Mutating a minibinder against a bacterial DUF7718 protein

The binder covered the edge of a β-sheet on its target, a bacterial DUF7718 domain-containing protein, together with part of a nearby helix. The edge strand offered backbone groups for hydrogen bonding and a mixture of hydrophobic and charged side chains. All structures and outcomes described here were computed, and none was measured in an experiment.

Target sequence: MTGIKEIKFIMMLTPGDRYCHKHIRFRGKVFSFVAQYETKLEGNWLPVVRYDTEHGFAHRDLFDKRGNKKKTPMFTEDYNEALTFAEYDIKSNWEIYKKAFLGGVGDEENN

Starting minibinder, 81 residues long: RERSPDAYPVIQLEITDGDVIGTLTVFSDGTADLAITSDDPDDRAAILDGMLDTLEAAYRVFGADARRQGYRVVREERYFR

The predicted pose of the binder on its target:
């Protein structure tokens, strides 16, 4: 119940895939967060999907391997719920996100 | 406390309160490095508890594969022996 604390961690999913996490919490309430899946490509860790509160609302960024991104707002005002969803979505779907990030097989890049 | 030469960090955790007050690194062989800046035993225990609670929450979401690898959170022996 004391002080504002920031927690950061990195957790390896595989040797080439990791979950990166940061949040600030006070009295049980999440004030800000970053929940991000990264993959290692040619020696560099690159973002694939990121959930964060950087602009004052919770949203998801989807990246491609060129660094382009698509931003989608999350429709919850509760950052605790948003962070919980983000963690579970990454846990459940990071391999799907990785395939899309790498361009997928035969998918139209213009759509 | 013998770390395999092939071991690599699988979790790197940091807690800050203005400054870094604690770090915990867990390696693929189950060993861990822990640093807490306070010398006060109650403060050290509270910081450790916060880091371990965060680690447990992370394992609840992501940790099934780590458990299959036989890896466990290592508590400092001076706190849990």
């Amino acid at each position: 119940m004391t002080g504002i604390k920031e927690i950061k961690f990195i957790m390896m999913l595989t040797p080439g895939d990791r979950y990166c996490h940061k949040h600030i919490r006070f009295r049980g309430k999440v004030f800000s967060f970053v929940a991000q899946y990264e993959t290692k490509l040619e020696g560099n860790w690159l973002p694939v999907v990121r959930y964060d509160t950087e602009h004052g609302f919770a949203h998801r960024d989807l990246f491609d391997k060129r660094g382009n991104k698509k931003k989608t707002p999350m429709f919850t005002e509760d950052y605790n719920e948003a962070l919980t969803f983000a963690e579970y979505d990454i846990k459940s779907n990071w391999e799907i996100y990785k395939k899309a990030f790498l361009g997928g097989v035969g998918d139209e890049e213009n759509n | 406390r013998e770390r395999s030469p092939d071991a690599y960090p699988v979790i790197q955790l940091e807690i800050t309160d203005g400054d870094v007050i604690g770090t915990l690194t867990v390696f693929s062989d189950g060993t861990a490095d822990l640093a807490i800046t306070s010398d006060d035993p109650d403060d050290r225990a509270a910081i450790l508890d916060g880091m371990l609670d965060t680690l447990e929450a992370a394992y609840r979401v992501f940790g099934a594969d780590a458990r299959r690898q036989g890896y466990r959170v290592v508590r400092e022996e001076r706190y849990f022996r």

In the starting model, the binder's first strand ran alongside the target's, with binder V10, Q12, E14 and T16 making backbone hydrogen bonds to target M12, I10, K8 and E6, respectively. The intervening binder side chains, I11, L13 and I15, rested against target M11, F9 and I7. The binder's first helix also lay over this face of the strand and reached across to target E87 and K91. Each trial applied one mutation to the best design so far and was judged against it.

Trial 1, E14H, made predicted binding weaker. The glutamate in the binder's first strand had formed a salt bridge with target K8. Histidine kept the backbone hydrogen bond but, being mostly neutral, did not replace the charge pairing, which probably accounted for the loss.

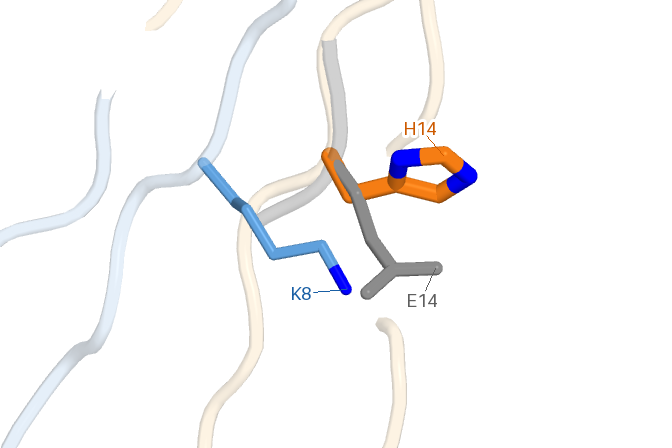
E14H beside target K8, with the old side chain in gray, the new one in orange and the target's residues in blue. The close-ups each come from a single predicted structure, whose polar contacts are dashed; some don't hold up in repeat predictions, and the text doesn't count them.

In trial 2, Q12P came out far behind in the prediction. Binder Q12 had paired through its backbone with target I10, and the variant could not be placed on the target with confidence. Proline lacks an amide hydrogen and fits poorly within a strand, though the loss of the glutamine itself may also have mattered.

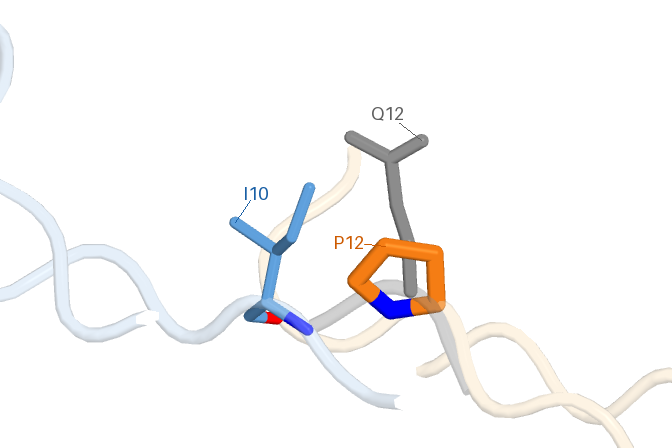
Q12P laid onto the earlier design's pose, with target I10.

Trial 3 introduced F62N in the binder's first helix, and predicted binding was essentially unchanged. The phenylalanine had lain against target M11, L13, Y19, E87, I90 and K91, whereas asparagine only grazed K91. Elsewhere, binder L55 gained contact with target F9, and binder I15 lost contact with target K5. The contacts did not explain why giving up so much packing cost so little.

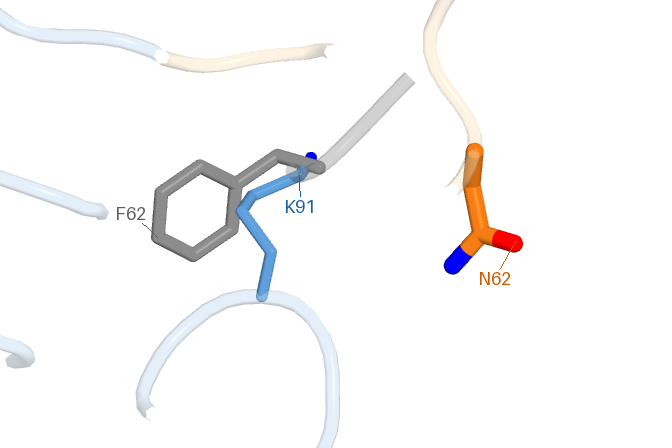
F62N and target K91, with the old binder laid onto the new pose.

Q12L, in trial 4, gave a much poorer predicted binder. In place of the strand pairing at target I10, there was no reliable bound arrangement. Leucine can make the same backbone hydrogen bonds as glutamine, so proline's unusual backbone could not explain both results at this position. The glutamine side chain seemed to matter, for a reason the contacts did not reveal.

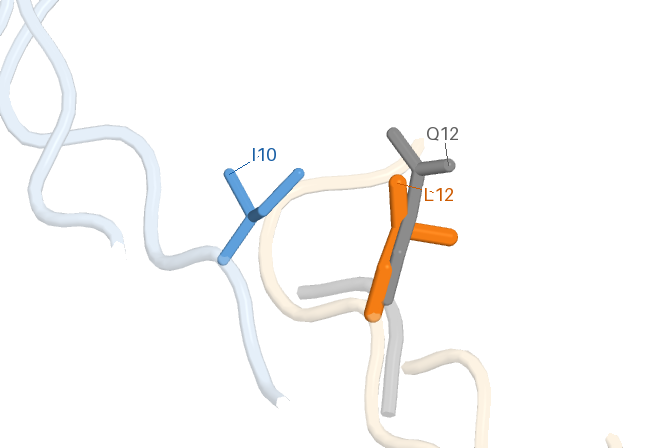
Q12L next to target I10.

With I15L in trial 5, predicted binding stayed about the same. The isoleucine in the binder's first strand had touched target K5 and I7, and leucine retained only I7. A similar hydrophobic side chain apparently served as well, and the K5 contact looked dispensable.

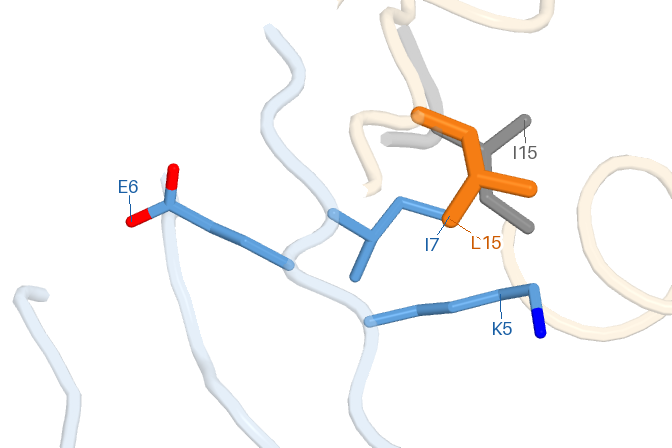
I15L with target K5, E6 and I7.

Trial 6, T16M, came out roughly level in the prediction. Methionine preserved the strand's backbone hydrogen bond to target E6 and added side-chain contact with E6 and K8, while the salt bridge between binder E14 and target K8 disappeared. The gain and the loss may have offset each other.

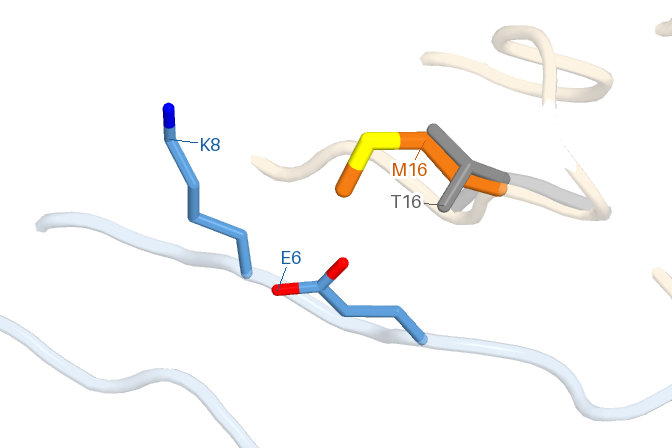
T16M alongside target E6 and K8.

In trial 7, F62Y made no appreciable difference to predicted binding. Of the broad patch that phenylalanine had covered, tyrosine kept only target L13. Binder T16 gained a hydrogen bond to target E6, and binder V61 lost contact with target E87. With both asparagine and tyrosine tolerated, this helix position seemed less important than its many starting contacts suggested.

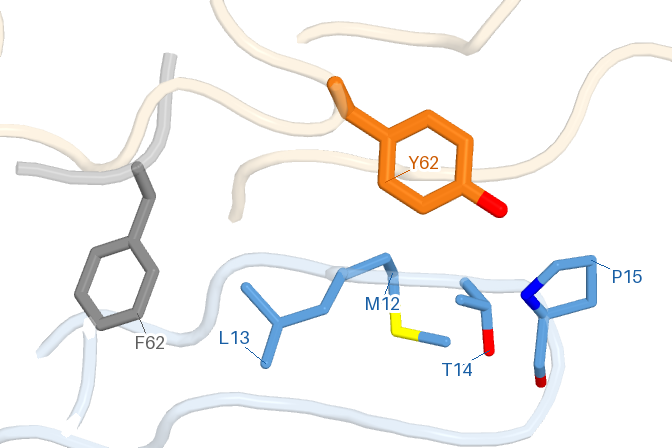
F62Y with target M12, L13, T14 and P15, the old binder laid onto the new pose.

Trial 8 tested I15R, and predicted binding was much weaker. Isoleucine had rested on target K5 and I7, but with arginine the binder had no dependable placement. Since leucine had been accepted here, the likely difficulty was a long, positively charged side chain set against hydrophobic I7 and close to the like charge of K5.

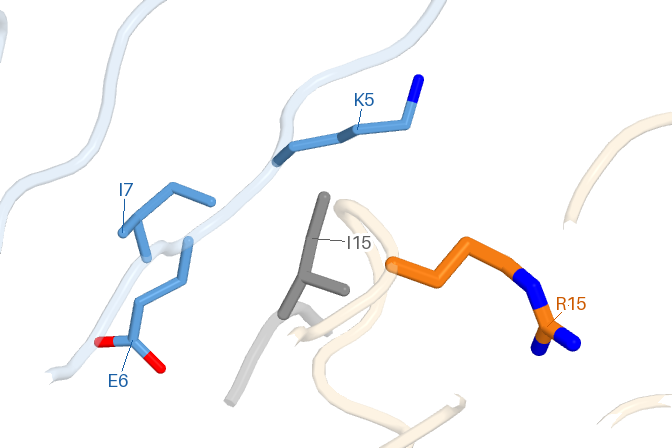
I15R laid onto the earlier design's pose, with target K5, E6 and I7.

The modelled interface deteriorated sharply with L13R in trial 9. Binder L13, in the middle of the paired strand, had sat against the ring of target F9, and the variant yielded no convincing complex. Burying a charge in this nonpolar spot was probably too costly. The starting sequence was still the best design so far.

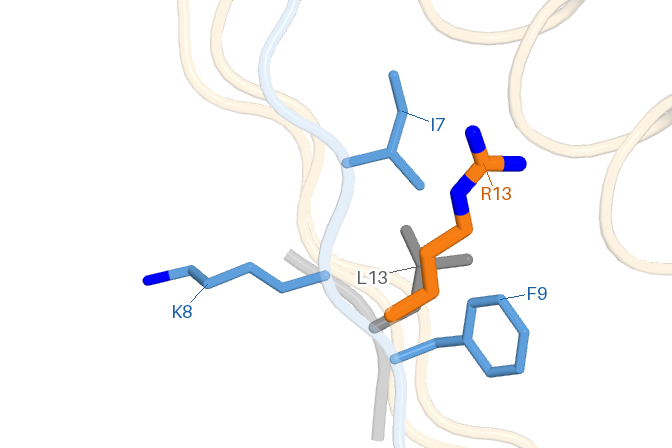
L13R with target I7, K8 and F9.

Trial 10, I11F, made predicted binding stronger. Isoleucine at this first-strand position had touched only target M11, while phenylalanine reached both M11 and F9. The ring plausibly covered this hydrophobic surface more fully, enough to outweigh the loss of the salt bridge from binder E14 to target K8 and of the contacts from binder I15 and T54 to target K5 and I7, respectively. I11F was carried forward.

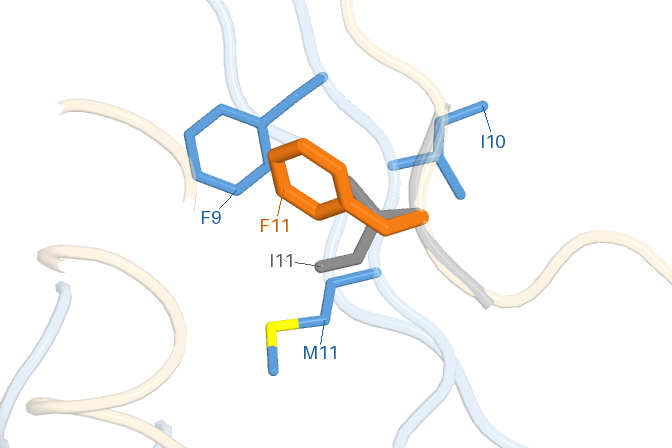
I11F with target F9, I10 and M11.

In trial 11, F11W greatly reduced predicted binding. Tryptophan met target F9 and M11 just as phenylalanine had. Binder V10 lost its side-chain contact with target M12, and binder D17 gained a salt bridge to target K5. These modest changes hardly explained so large a drop, although the indole may have been too bulky to sit comfortably. Phenylalanine stayed.

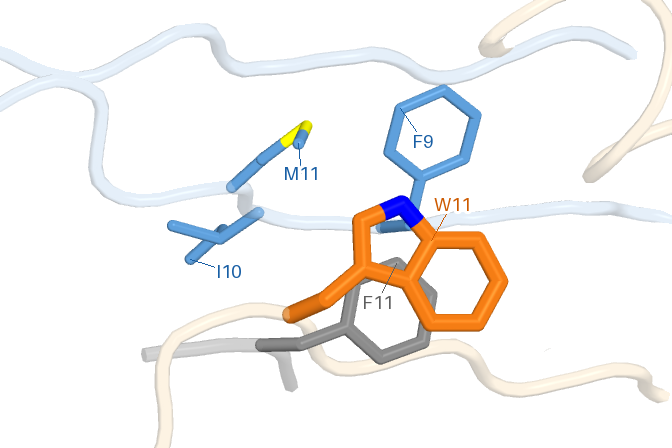
F11W with target F9, I10 and M11.

T16Y, in trial 12, left predicted binding about where it was. Like methionine before it, tyrosine kept the backbone hydrogen bond to target E6 and lay along E6 and K8. A salt bridge also formed between binder D17 and target K5. Extra contact with these flexible, charged side chains appeared to be worth little, and threonine was retained.

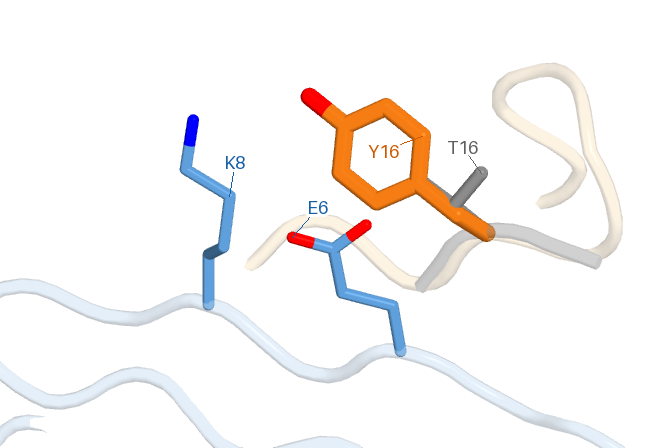
T16Y alongside target E6 and K8.

Trial 13, V10F, came out neither clearly ahead nor behind in the prediction. Both residues paired with the backbone of target M12 and leaned against that methionine, and the variant regained the salt bridge from binder E14 to target K8. The larger side chain found no new partner at this end of the strand, perhaps explaining the lack of benefit, and it was not kept.

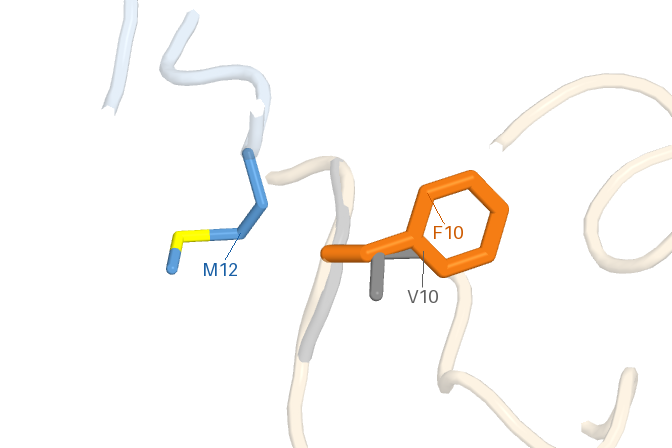
V10F beside target M12.

In trial 14, D43P produced a far poorer predicted binder. The aspartate, in the binder's first helix, had only brushed target M1, and proline made no consistent contact. The binder shifted on the target, however. Its T16 traded the backbone pairing with target E6 for a different hydrogen bond, and its V61 and F62 lost target K91 and I90, respectively, although its E14 gained packing and a salt bridge with target K8. Proline may have disturbed the helix and so altered how the whole binder sat.

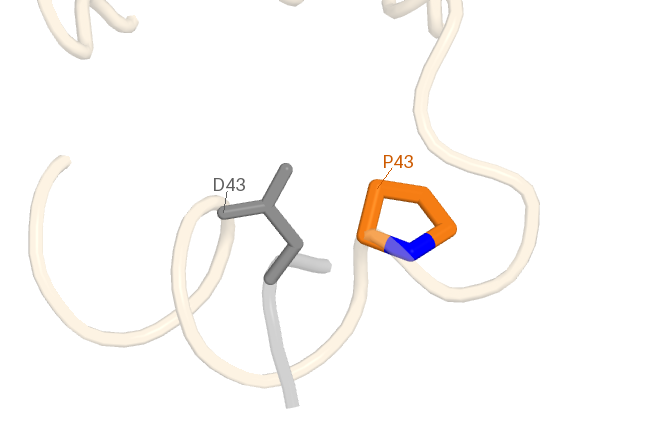
D43P with the old binder laid onto the new pose and no target residue near enough to be drawn.

Trial 15 made the mutation D17I, and predicted binding was greatly improved. Toward the end of the binder's first strand, aspartate had hydrogen-bonded to the backbone of target T2 and G3. Isoleucine instead nestled against target M1 and K5. Binder V20 and D43 also settled against M1, and binder E14 recovered its salt bridge to target K8, while binder F62 lost target I90. A β-branched hydrophobic residue may have both steadied the strand and suited the aliphatic stem of K5. D17I joined I11F in the best design so far.

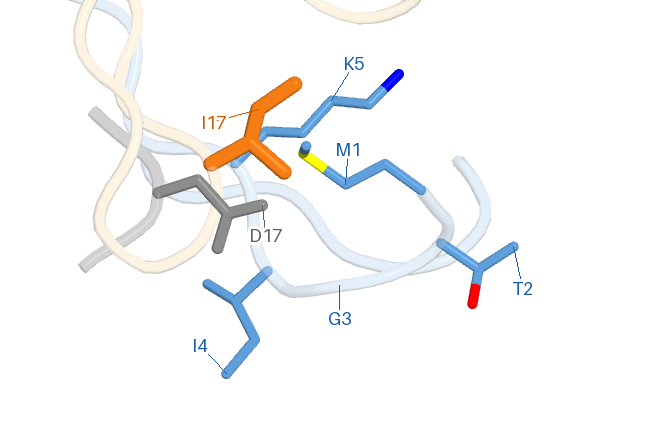
D17I with target M1, T2, G3, I4 and K5.

With T54K in trial 16, the design fell far behind in the prediction. Threonine in the binder's first helix had touched target F9, and lysine reached both I7 and F9, while binder I17, V20 and D43 all lost target M1. The longer reach probably brought a charge into the hydrophobic part of the interface, so the added contact was no advantage. The mutation was dropped.

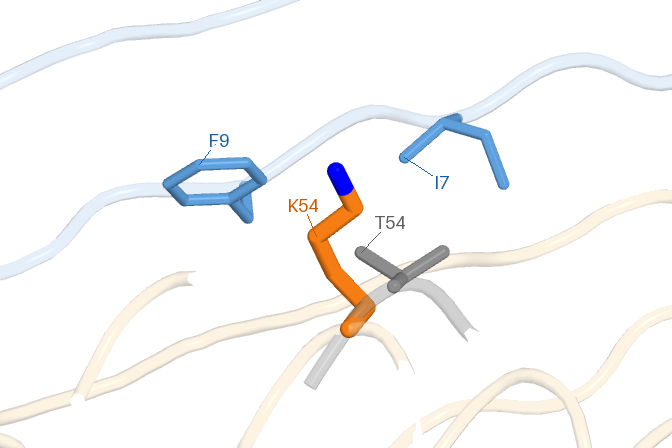
T54K with target I7 and F9.

In trial 17, R67L improved the modelled interface. Arginine in the binder's second helix had made no lasting contact with the target, whereas leucine rested on target M11, presumably extending the hydrophobic cluster that included binder F11. Binder I17, V20 and D43 lost target M1 here too, which suggested that those contacts were not essential and were unlikely to explain the previous trial's decline on their own. R67L was kept.

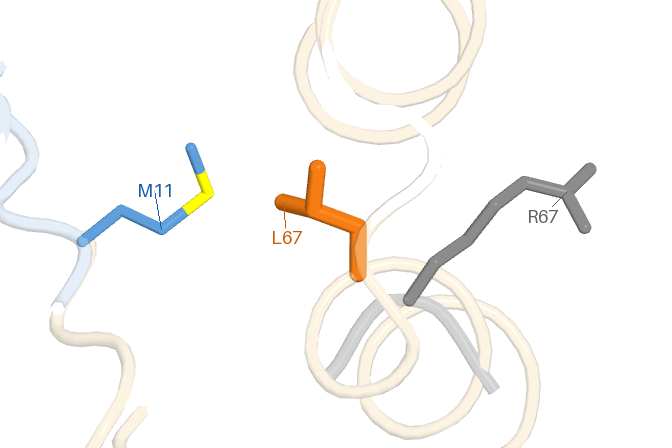
R67L beside target M11.

The best design overall carried I11F, D17I and R67L. Its predicted binding was much stronger than that of the starting design, and its interface was modelled with confidence.

Final sequence: RERSPDAYPVFQLEITIGDVIGTLTVFSDGTADLAITSDDPDDRAAILDGMLDTLEAAYRVFGADALRQGYRVVREERYFR

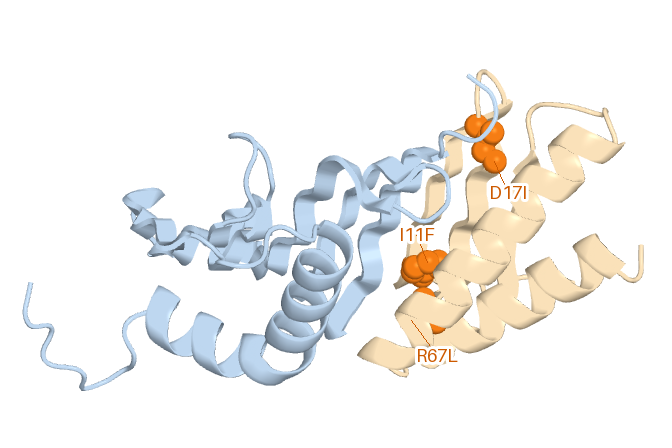
The whole final complex, with the target in pale blue, the binder in pale orange and the side chains that differ from the start as orange spheres.

Against this target, the predictions favored a binder strand paired through positions 10, 12, 14 and 16 with the target's edge strand, and hydrophobic side chains covering target I7, F9, M11 and the stem of K5. That meant phenylalanine at binder position 11, leucine at 13, isoleucine or leucine at 15 and isoleucine at 17, supported from the helices by a small, uncharged threonine at 54 and leucine at 67. On the strand's other face, the predictions preferred glutamine at 12 and glutamate at 14, within reach of target K8. Larger side chains at binder positions 10 and 16 brought no clear gain, and position 62 tolerated both replacements tried. The changes to avoid, as judged by predicted binding, were positive charges at binder positions 13, 15 or 54, a ring as large as tryptophan at 11, histidine at 14, leucine or proline at 12, and proline at 43, even though that residue made little contact with the target.